# Designing a minibinder against a Brevibacterium IrrE N-terminal-like domain-containing protein

The target is an IrrE N-terminal-like domain-containing protein from Brevibacterium.

Target sequence: MKNLFALAESKGIKVQEVQLRAFRGFYVKEVKIIVVSSLLNTAQKRTTLAHELGHAHYGDEAVLDQPMHEWQERRADEWAAQFLIAPQQYAEAESLHGPHPGAIAQHLNVTRELTEVWQTLIRKAA

Starting minibinder: DDDDDRIAKARLARIPVKFNIQATPRGGPRAQVRELFEAVRELLADDPTPELSAMLSDLESLADEIR

Folding the sequences together gives this model.
Amino acid sequence: MKNLFALAESKGIKVQEVQLRAFRGFYVKEVKIIVVSSLLNTAQKRTTLAHELGHAHYGDEAVLDQPMHEWQERRADEWAAQFLIAPQQYAEAESLHGPHPGAIAQHLNVTRELTEVWQTLIRKAA
Amino acid sequence: DDDDDRIAKARLARIPVKFNIQATPRGGPRAQVRELFEAVRELLADDPTPELSAMLSDLESLADEIR
Repeated sequence: MKNLFALAESKGIKVQEVQLRAFRGFYVKEVKIIVVSSLLNTAQKRTTLAHELGHAHYGDEAVLDQPMHEWQERRADEWAAQFLIAPQQYAEAESLHGPHPGAIAQHLNVTRELTEVWQTLIRKAA
Repeated sequence: DDDDDRIAKARLARIPVKFNIQATPRGGPRAQVRELFEAVRELLADDPTPELSAMLSDLESLADEIR
């Protein structure tokens, strides 16, 4: 969390927790506020905050076009995976637990879904 | 009819775009509008700004339309 909060602060972005059931989080670009659901566990909060910071990194503008929206979401997930999961950390987790994304995610304190995003990125880079 | 329902749902989906909100939704458009309204109300109470006040007013109007 401290690297994520430091990044948010460096961009002038305020991070707040709000009880949300219909969202894991959201980013309000006009006021530079990221909201994360207080109902999430630590791995989910880390992953969600990094995802929203990915939108801030790319300067994403909300769009109605669904393919463009999905591309923005994918790009934010890929940024979050690369920010939260260093290759050395991944290799350590894989050596301990095997290539199982759930077990690796638990070791890295991120979501299973984000670990799968990271694994996909490495396959494409190979 | 079915076209009218589809148009109403499309109007509800525009809310993140209208307010330039990047969101990771887990619920339908009605739940999203209600939670955005409640969240912006909390943000406004913590830091009163004209931008948040305008968002809250528009969200309240849209929330009333979907009731």

All structures and binding outcomes here come from computation, and none has been measured.

1. Would you expect R26Q/M55G to loosen the starting binder's predicted hold on the target? Yes, greatly, so the starting design remains the current lead. Binder Arg26 sits in a loop against the target's Ala22 and Arg24, while Met55, in the third helix, rests on target Val28. The variant has no reliable pose, but glycine plausibly gives up that hydrophobic contact and destabilizes the helix.

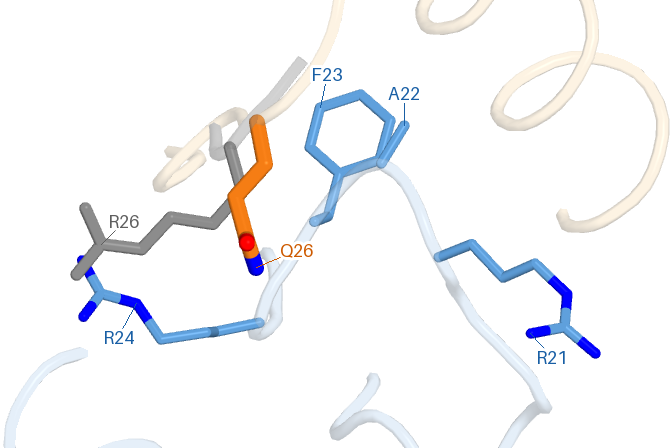
R26Q beside target residues Arg21 to Arg24, with the old side chain gray, the new one orange and the target's residues blue. In every panel, a dashed line is a polar contact in that particular model; the text goes by what most predictions agree on, which may be fewer bonds.

2. Only variants predicted to bind better are kept. Does R26Q/Q32E qualify? No, modelled binding drops sharply. Gln26 keeps its backbone hydrogen bond to target Ala22 and removes a positive charge near target Arg24. Glu32, in the second helix, lies against target Phe23 as glutamine did. These contacts do not explain so large a loss.

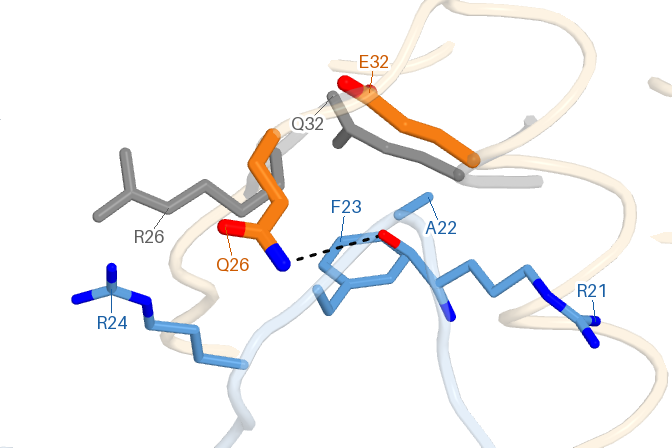
R26Q/Q32E with target Arg21, Ala22, Phe23 and Arg24.

3. Should R26Q/L36P bind better or worse than the current lead? Far worse, by prediction, and it cannot be docked with confidence. Leu36 extends from the second helix onto the target's Phe23 and Phe26. Proline would probably disrupt both the helix and this hydrophobic packing, though its effect cannot be separated from that of Gln26.

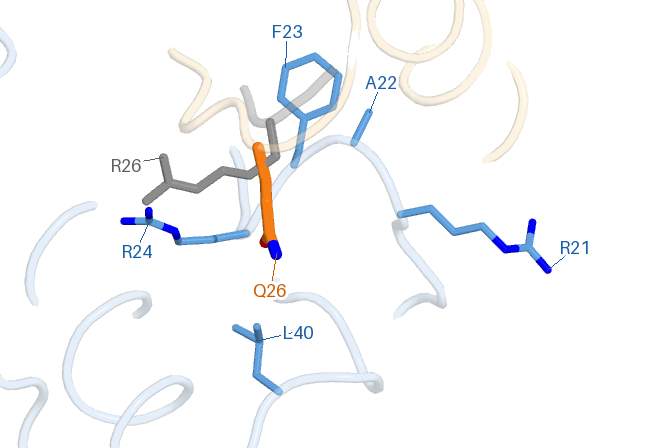
R26Q near target residues Arg21 to Arg24 and Leu40.

4. Might E35R/E51V make this a weaker binder in the model? Yes, much weaker, with no dependable pose. Glu35, in the second helix, lies along the target's Leu20–Phe23 loop and hydrogen-bonds to the backbone of Arg21 and Ala22. A carboxylate can accept bonds from backbone NH groups, which arginine's side chain cannot. The other mutation alters a contact with target Val31.

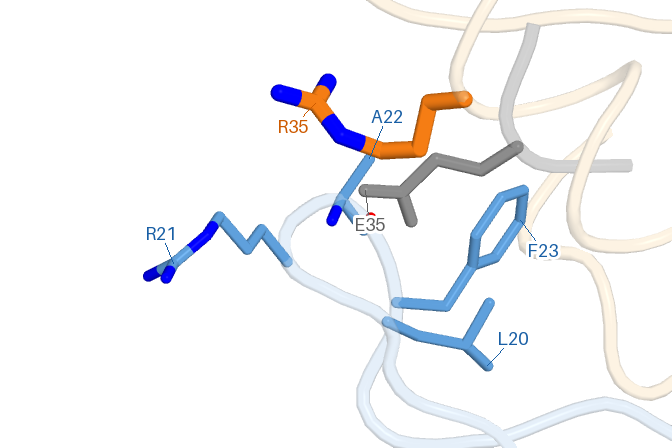
E35R, laid onto the earlier design's pose, with target residues Leu20 to Phe23.

5. True or false: L36F/D46E weakens predicted binding. True, and severely, leaving the pose uncertain. Both mutations look conservative, yet phenylalanine may be too bulky for Leu36's place against target Phe23 and Phe26. The longer glutamate could also upset Asp46's salt bridge to target Lys14.

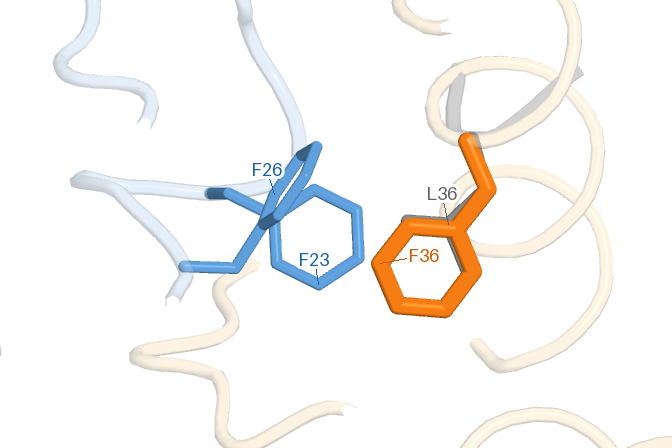
L36F with target Phe23 and Phe26.

6. Does N20Y/A39F improve computed binding? No, it makes it worse. Binder Asn20, in a loop, hydrogen-bonds to target Lys29, Glu61 and Ala62. In the variant the pose shifts, and Tyr20 pairs instead with the backbone of target Arg24 and Gly25, suggesting that the binder's strand has slipped. Phe39, in the second helix, adds target Val35 to alanine's contact with Phe26, while binder Val17 leaves the target's Ala62–Leu64 loop.

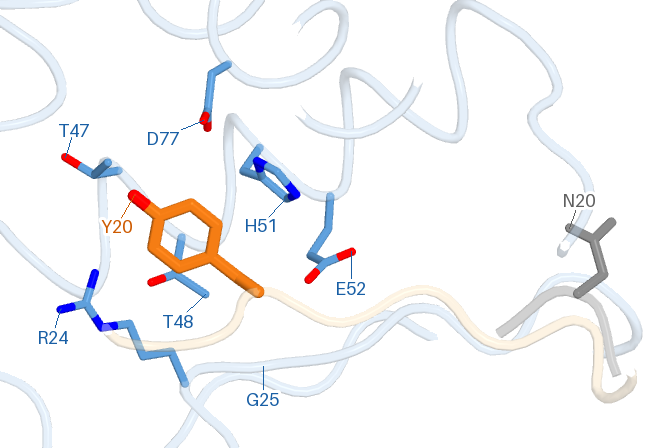
N20Y, with the old binder laid onto the new pose, among target Arg24, Gly25, Thr48, His51 and Glu52.

7. Would you expect A39S/E42Y to loosen the modelled grip? Yes, it loosens. Both sites are in the second helix. Tyr42 packs against target Val18, which glutamate only grazed, and Ser39 still meets target Phe26. A hydroxyl on that hydrophobic surface may cost more than the tyrosine gains.

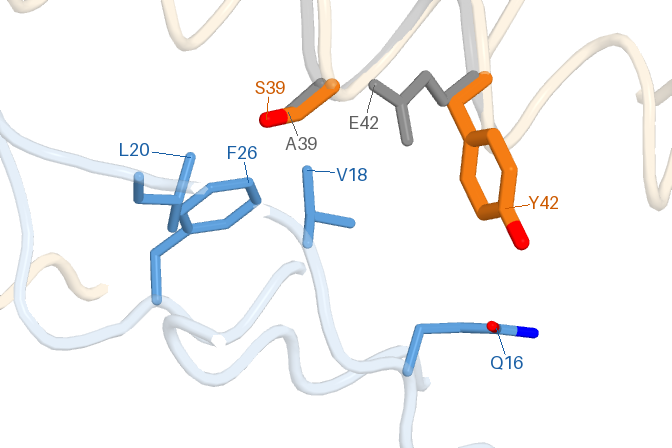
A39S/E42Y with target Gln16, Val18, Leu20 and Phe26.

8. Does Q22F/L52R earn a place by raising predicted affinity? No, it lowers it. Phe22 keeps the binder strand paired with target Tyr27 and touches more of the surroundings, but loses glutamine's hydrogen bond to the backbone of target Glu61. Arg52, in the third helix, puts a charge where leucine met target Val31. Binder Leu43 also loses target Gln16 and Val35. Any of these could contribute.

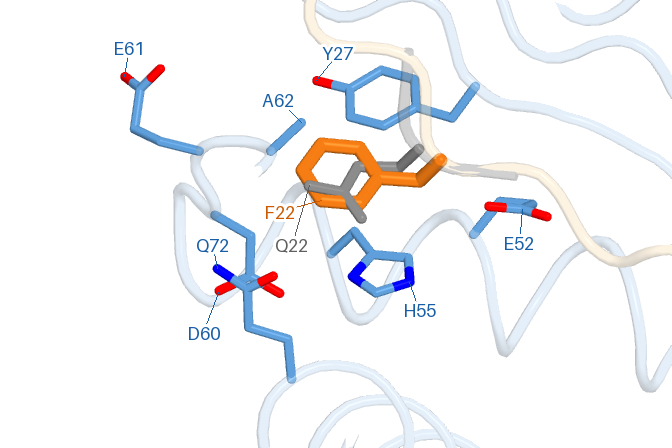
Q22F with target Tyr27, His55, Asp60, Glu61 and Ala62.

9. Is A31L/L36E predicted to bind better or worse than the current lead? Much worse, and no convincing pose emerges. Ala31, in the second helix, only brushes target Ala22. The likelier problem is Glu36, which would bring a charge against target Phe23 and Phe26.

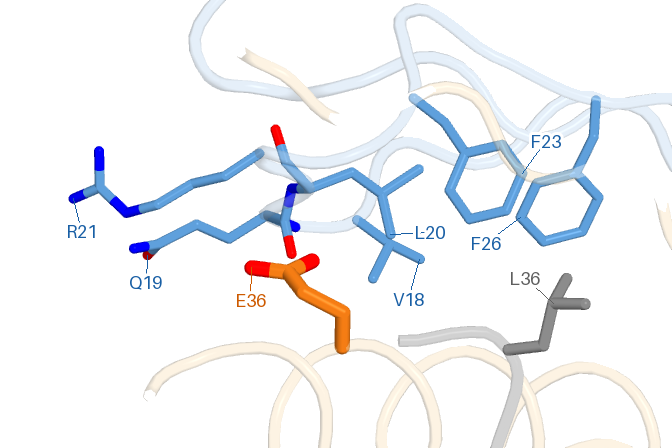
L36E, laid onto the earlier design's pose, near target Leu20, Arg21, Phe23 and Phe26.

10. Could A31E/E35K weaken computed binding? Yes, drastically, with no trustworthy pose. Like arginine in step 4, lysine cannot accept the hydrogen bonds that Glu35 appears to take from the backbone of target Arg21 and Ala22. Adding a glutamate one helical turn earlier evidently does not make up for it.

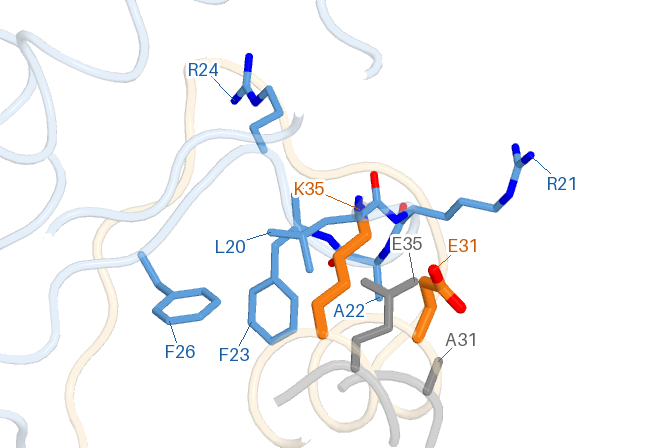
A31E/E35K, laid onto the earlier design's pose, with target residues Leu20 to Arg24 and Phe26.

11. True or false: L36D/E51P is a weaker binder in the model. True, by a wide margin. Asp36 hydrogen-bonds to the backbone of target Arg21, Ala22 and Phe23, but gives up leucine's contact with Phe26. Pro51 meets target Glu30 instead of Val31 and may disturb the third helix. The new polar bonds seem a poor trade for the lost packing.

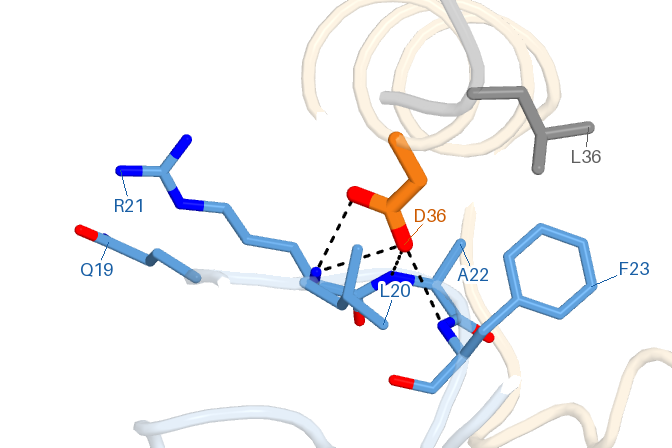
L36D, with the old binder laid onto the new pose, beside target residues Gln19 to Phe23.

12. Does R26L/L36D improve predicted binding? No, it is far worse, and the pose is unresolved. Leu26 removes the charge near target Arg24, but aspartate again replaces the leucine that covers target Phe23 and Phe26. Every variant lacking Leu36 has fared badly, though always with a second mutation present.

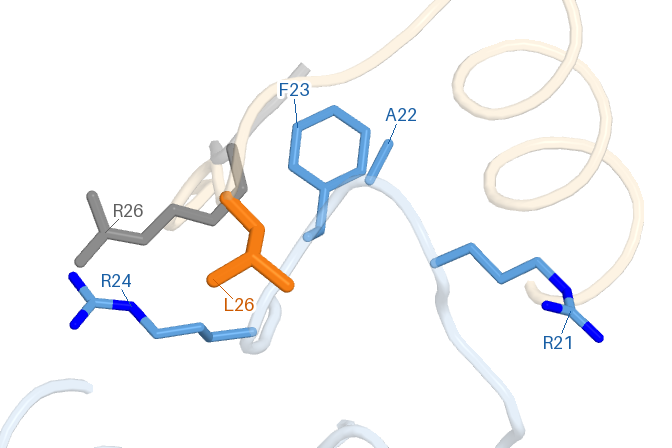
R26L with target Arg21, Ala22, Phe23 and Arg24.

13. Would you expect V17A/R26M to loosen the predicted hold? No, it tightens it, and this variant becomes the current lead. Met26 spreads along target Arg21 to Arg24, keeps the backbone bond to Ala22 and carries no charge to repel Arg24. Ala17, in the first helix, only skims the target's Ala62–Leu64 loop where valine packed, and binder Asn20 loses target Lys29. Charge relief may help, but Gln26 and Leu26 offered it too in variants that fared badly, so neither mutation can take sole credit.

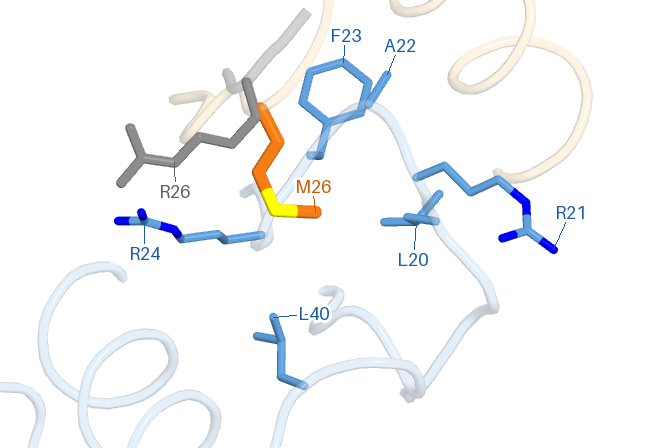
R26M with target residues Leu20 to Arg24 and Leu40.

14. Does E42P/D46S qualify as a predicted improvement on the new lead? No, computed binding collapses and the pose is unreliable. Glu42 hardly touches target Val18, but proline there probably distorts the second helix, which carries much of the interface. Ser46 also cannot form aspartate's salt bridge with target Lys14.

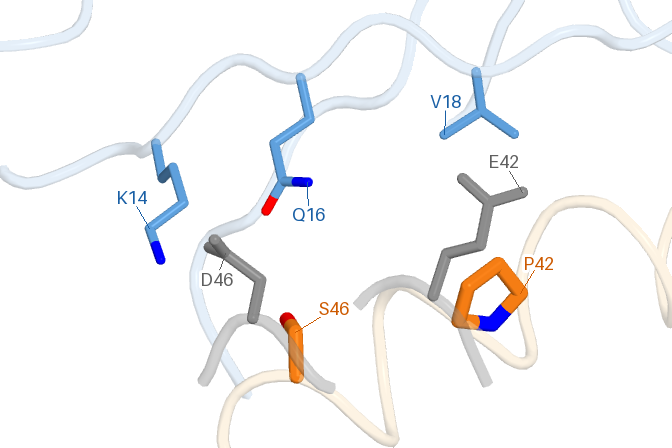
E42P/D46S, laid onto the earlier design's pose, with target Lys14, Gln16 and Val18.

15. Would A17Q/Q22E bind better or worse than the current lead? The prediction is far worse. In this lead, binder Gln22 hydrogen-bonds to target Gln72. Glu22 trades that for a bond to the backbone of target Ala62 and brings its charge near target Glu73, a plausible source of repulsion. Gln17 packs on target Leu64, while binder Arg14 loses that contact.

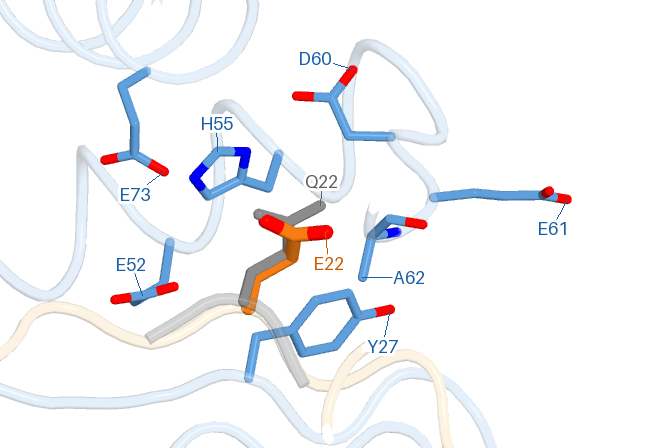
Q22E with target Tyr27, His55, Ala62 and Glu73.

16. Might E35I/E42Y make a weaker predicted binder? Yes, far weaker, with no credible pose. Isoleucine has no side-chain group to bond with the backbone of target Arg21 and Ala22, so the loss fits the other Glu35 replacements. Tyr42, near target Val18, also appeared in step 7 and may share the blame.

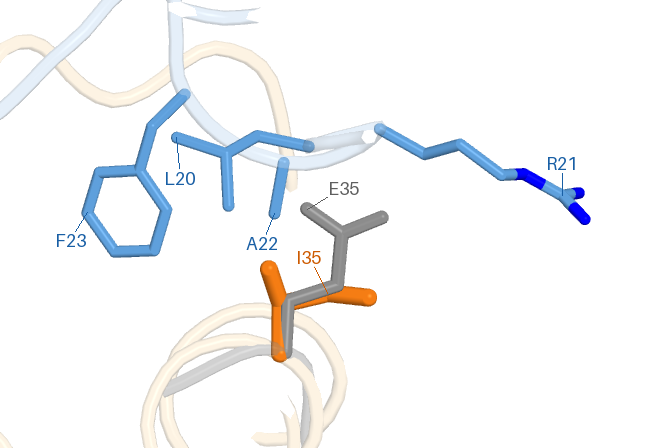
E35I with target Leu20, Arg21, Ala22 and Phe23.

17. True or false: T24W/M26T weakens modelled binding. False, it barely shifts, and the lead is unchanged. Trp24 keeps the strand paired with target Arg24 and Gly25, exchanging threonine's hydrogen bond to Glu52 for packing on Thr47, Thr48 and His51. Thr26 replaces methionine's packing with hydrogen bonds to the backbone of target Arg21, Ala22 and Phe23. Both mutations may be neutral, or they may cancel.

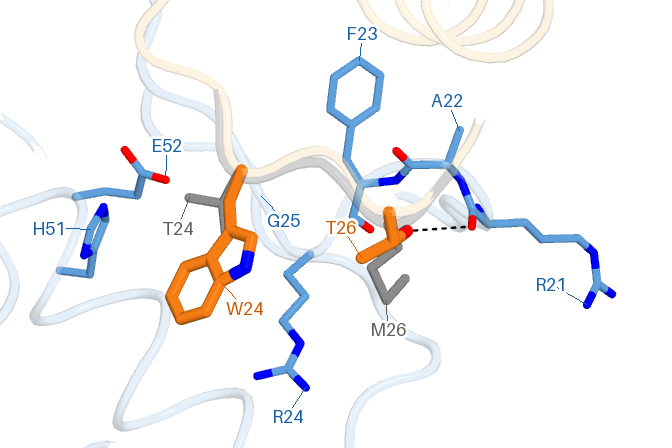
T24W/M26T with target residues Arg21 to Gly25, His51 and Glu52.

18. Does A17S/Q22R improve predicted binding? No, it makes it much worse. Arg22 keeps the bond to target Gln72, adds one to His69 and forms a salt bridge with Glu73, while Ser17 rests on target Leu64. Binder Asn20 loses its hydrogen bond to target Glu61, as in step 15, but the contacts otherwise look favorable and leave the size of the drop unexplained.

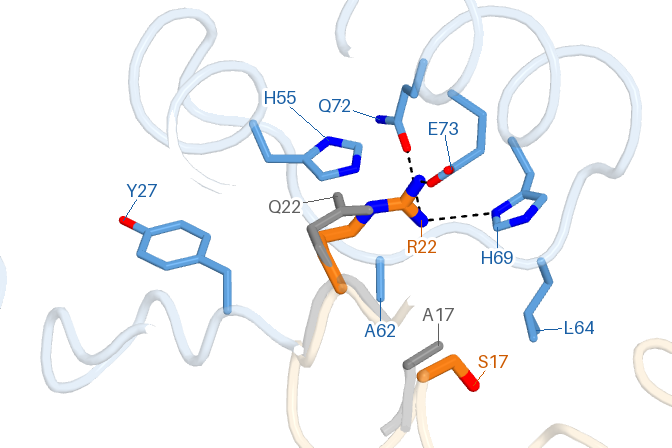
A17S/Q22R with target Tyr27, His55, Leu64, His69, Gln72 and Glu73.

19. Would you expect M26T/D47F to loosen the computed hold? No, it tightens it, and both mutations are kept. Thr26 again hydrogen-bonds to the backbone of target Arg21 to Phe23, and binder Pro25 regains contact with Phe23. In the loop after the second helix, Phe47 exchanges aspartate's salt bridge to target Lys14 for packing on Lys14, Gln16 and Ile33. Burying that surface may be worth more than the ion pair, although neither mutation is tested alone.

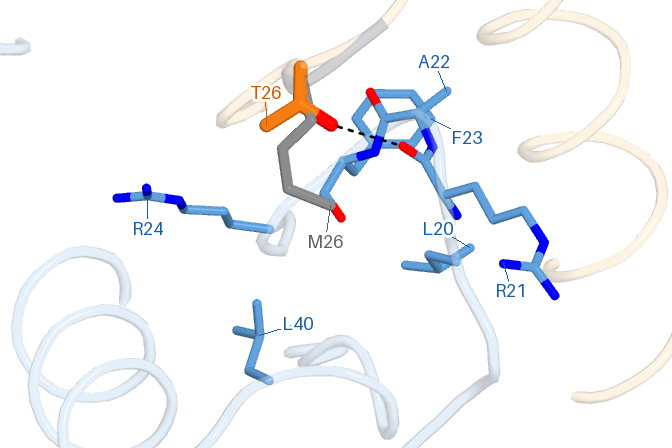
M26T with target residues Leu20 to Arg24 and Leu40.

The best design overall comes from step 19 and carries V17A/R26T/D47F relative to the start. It is predicted to bind far better than the starting binder, with a confidently modelled interface.

Final sequence: DDDDDRIAKARLARIPAKFNIQATPTGGPRAQVRELFEAVRELLADFPTPELSAMLSDLESLADEIR

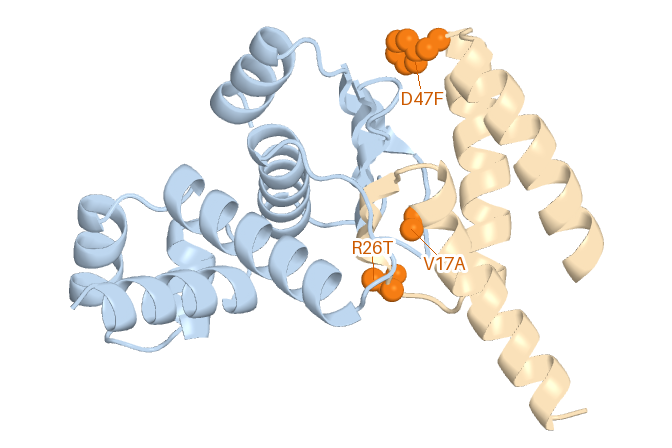
The final complex, with the target pale blue, the binder pale orange and the side chains that differ from the start as orange spheres.

Because mutations come in pairs, preferences at single positions are inferences. The predictions favor a binder strand, Ile21 to Pro25, paired with the target's Arg24–Tyr27 edge, with Asn20 bonding to target Glu61 and a neutral Gln22 reaching target Gln72. Position 24 appears to tolerate threonine or tryptophan. The target's Arg21–Phe23 backbone is best served by a carboxylate at binder position 35 and by threonine at 26, where methionine also works.

On the hydrophobic face, the predictions favor Leu36 and a small Ala39 over the target's two phenylalanines, Leu43 and Phe47 around target Gln16 and Ile33, and Leu52 and Met55 on target Val31 and Val28. Alanine suffices at position 17. They argue against proline or glycine in the binder's helices, positive or hydrophobic replacements for Glu35, charge or extra bulk at 36, and charged or aromatic side chains at 22, even when these add contacts.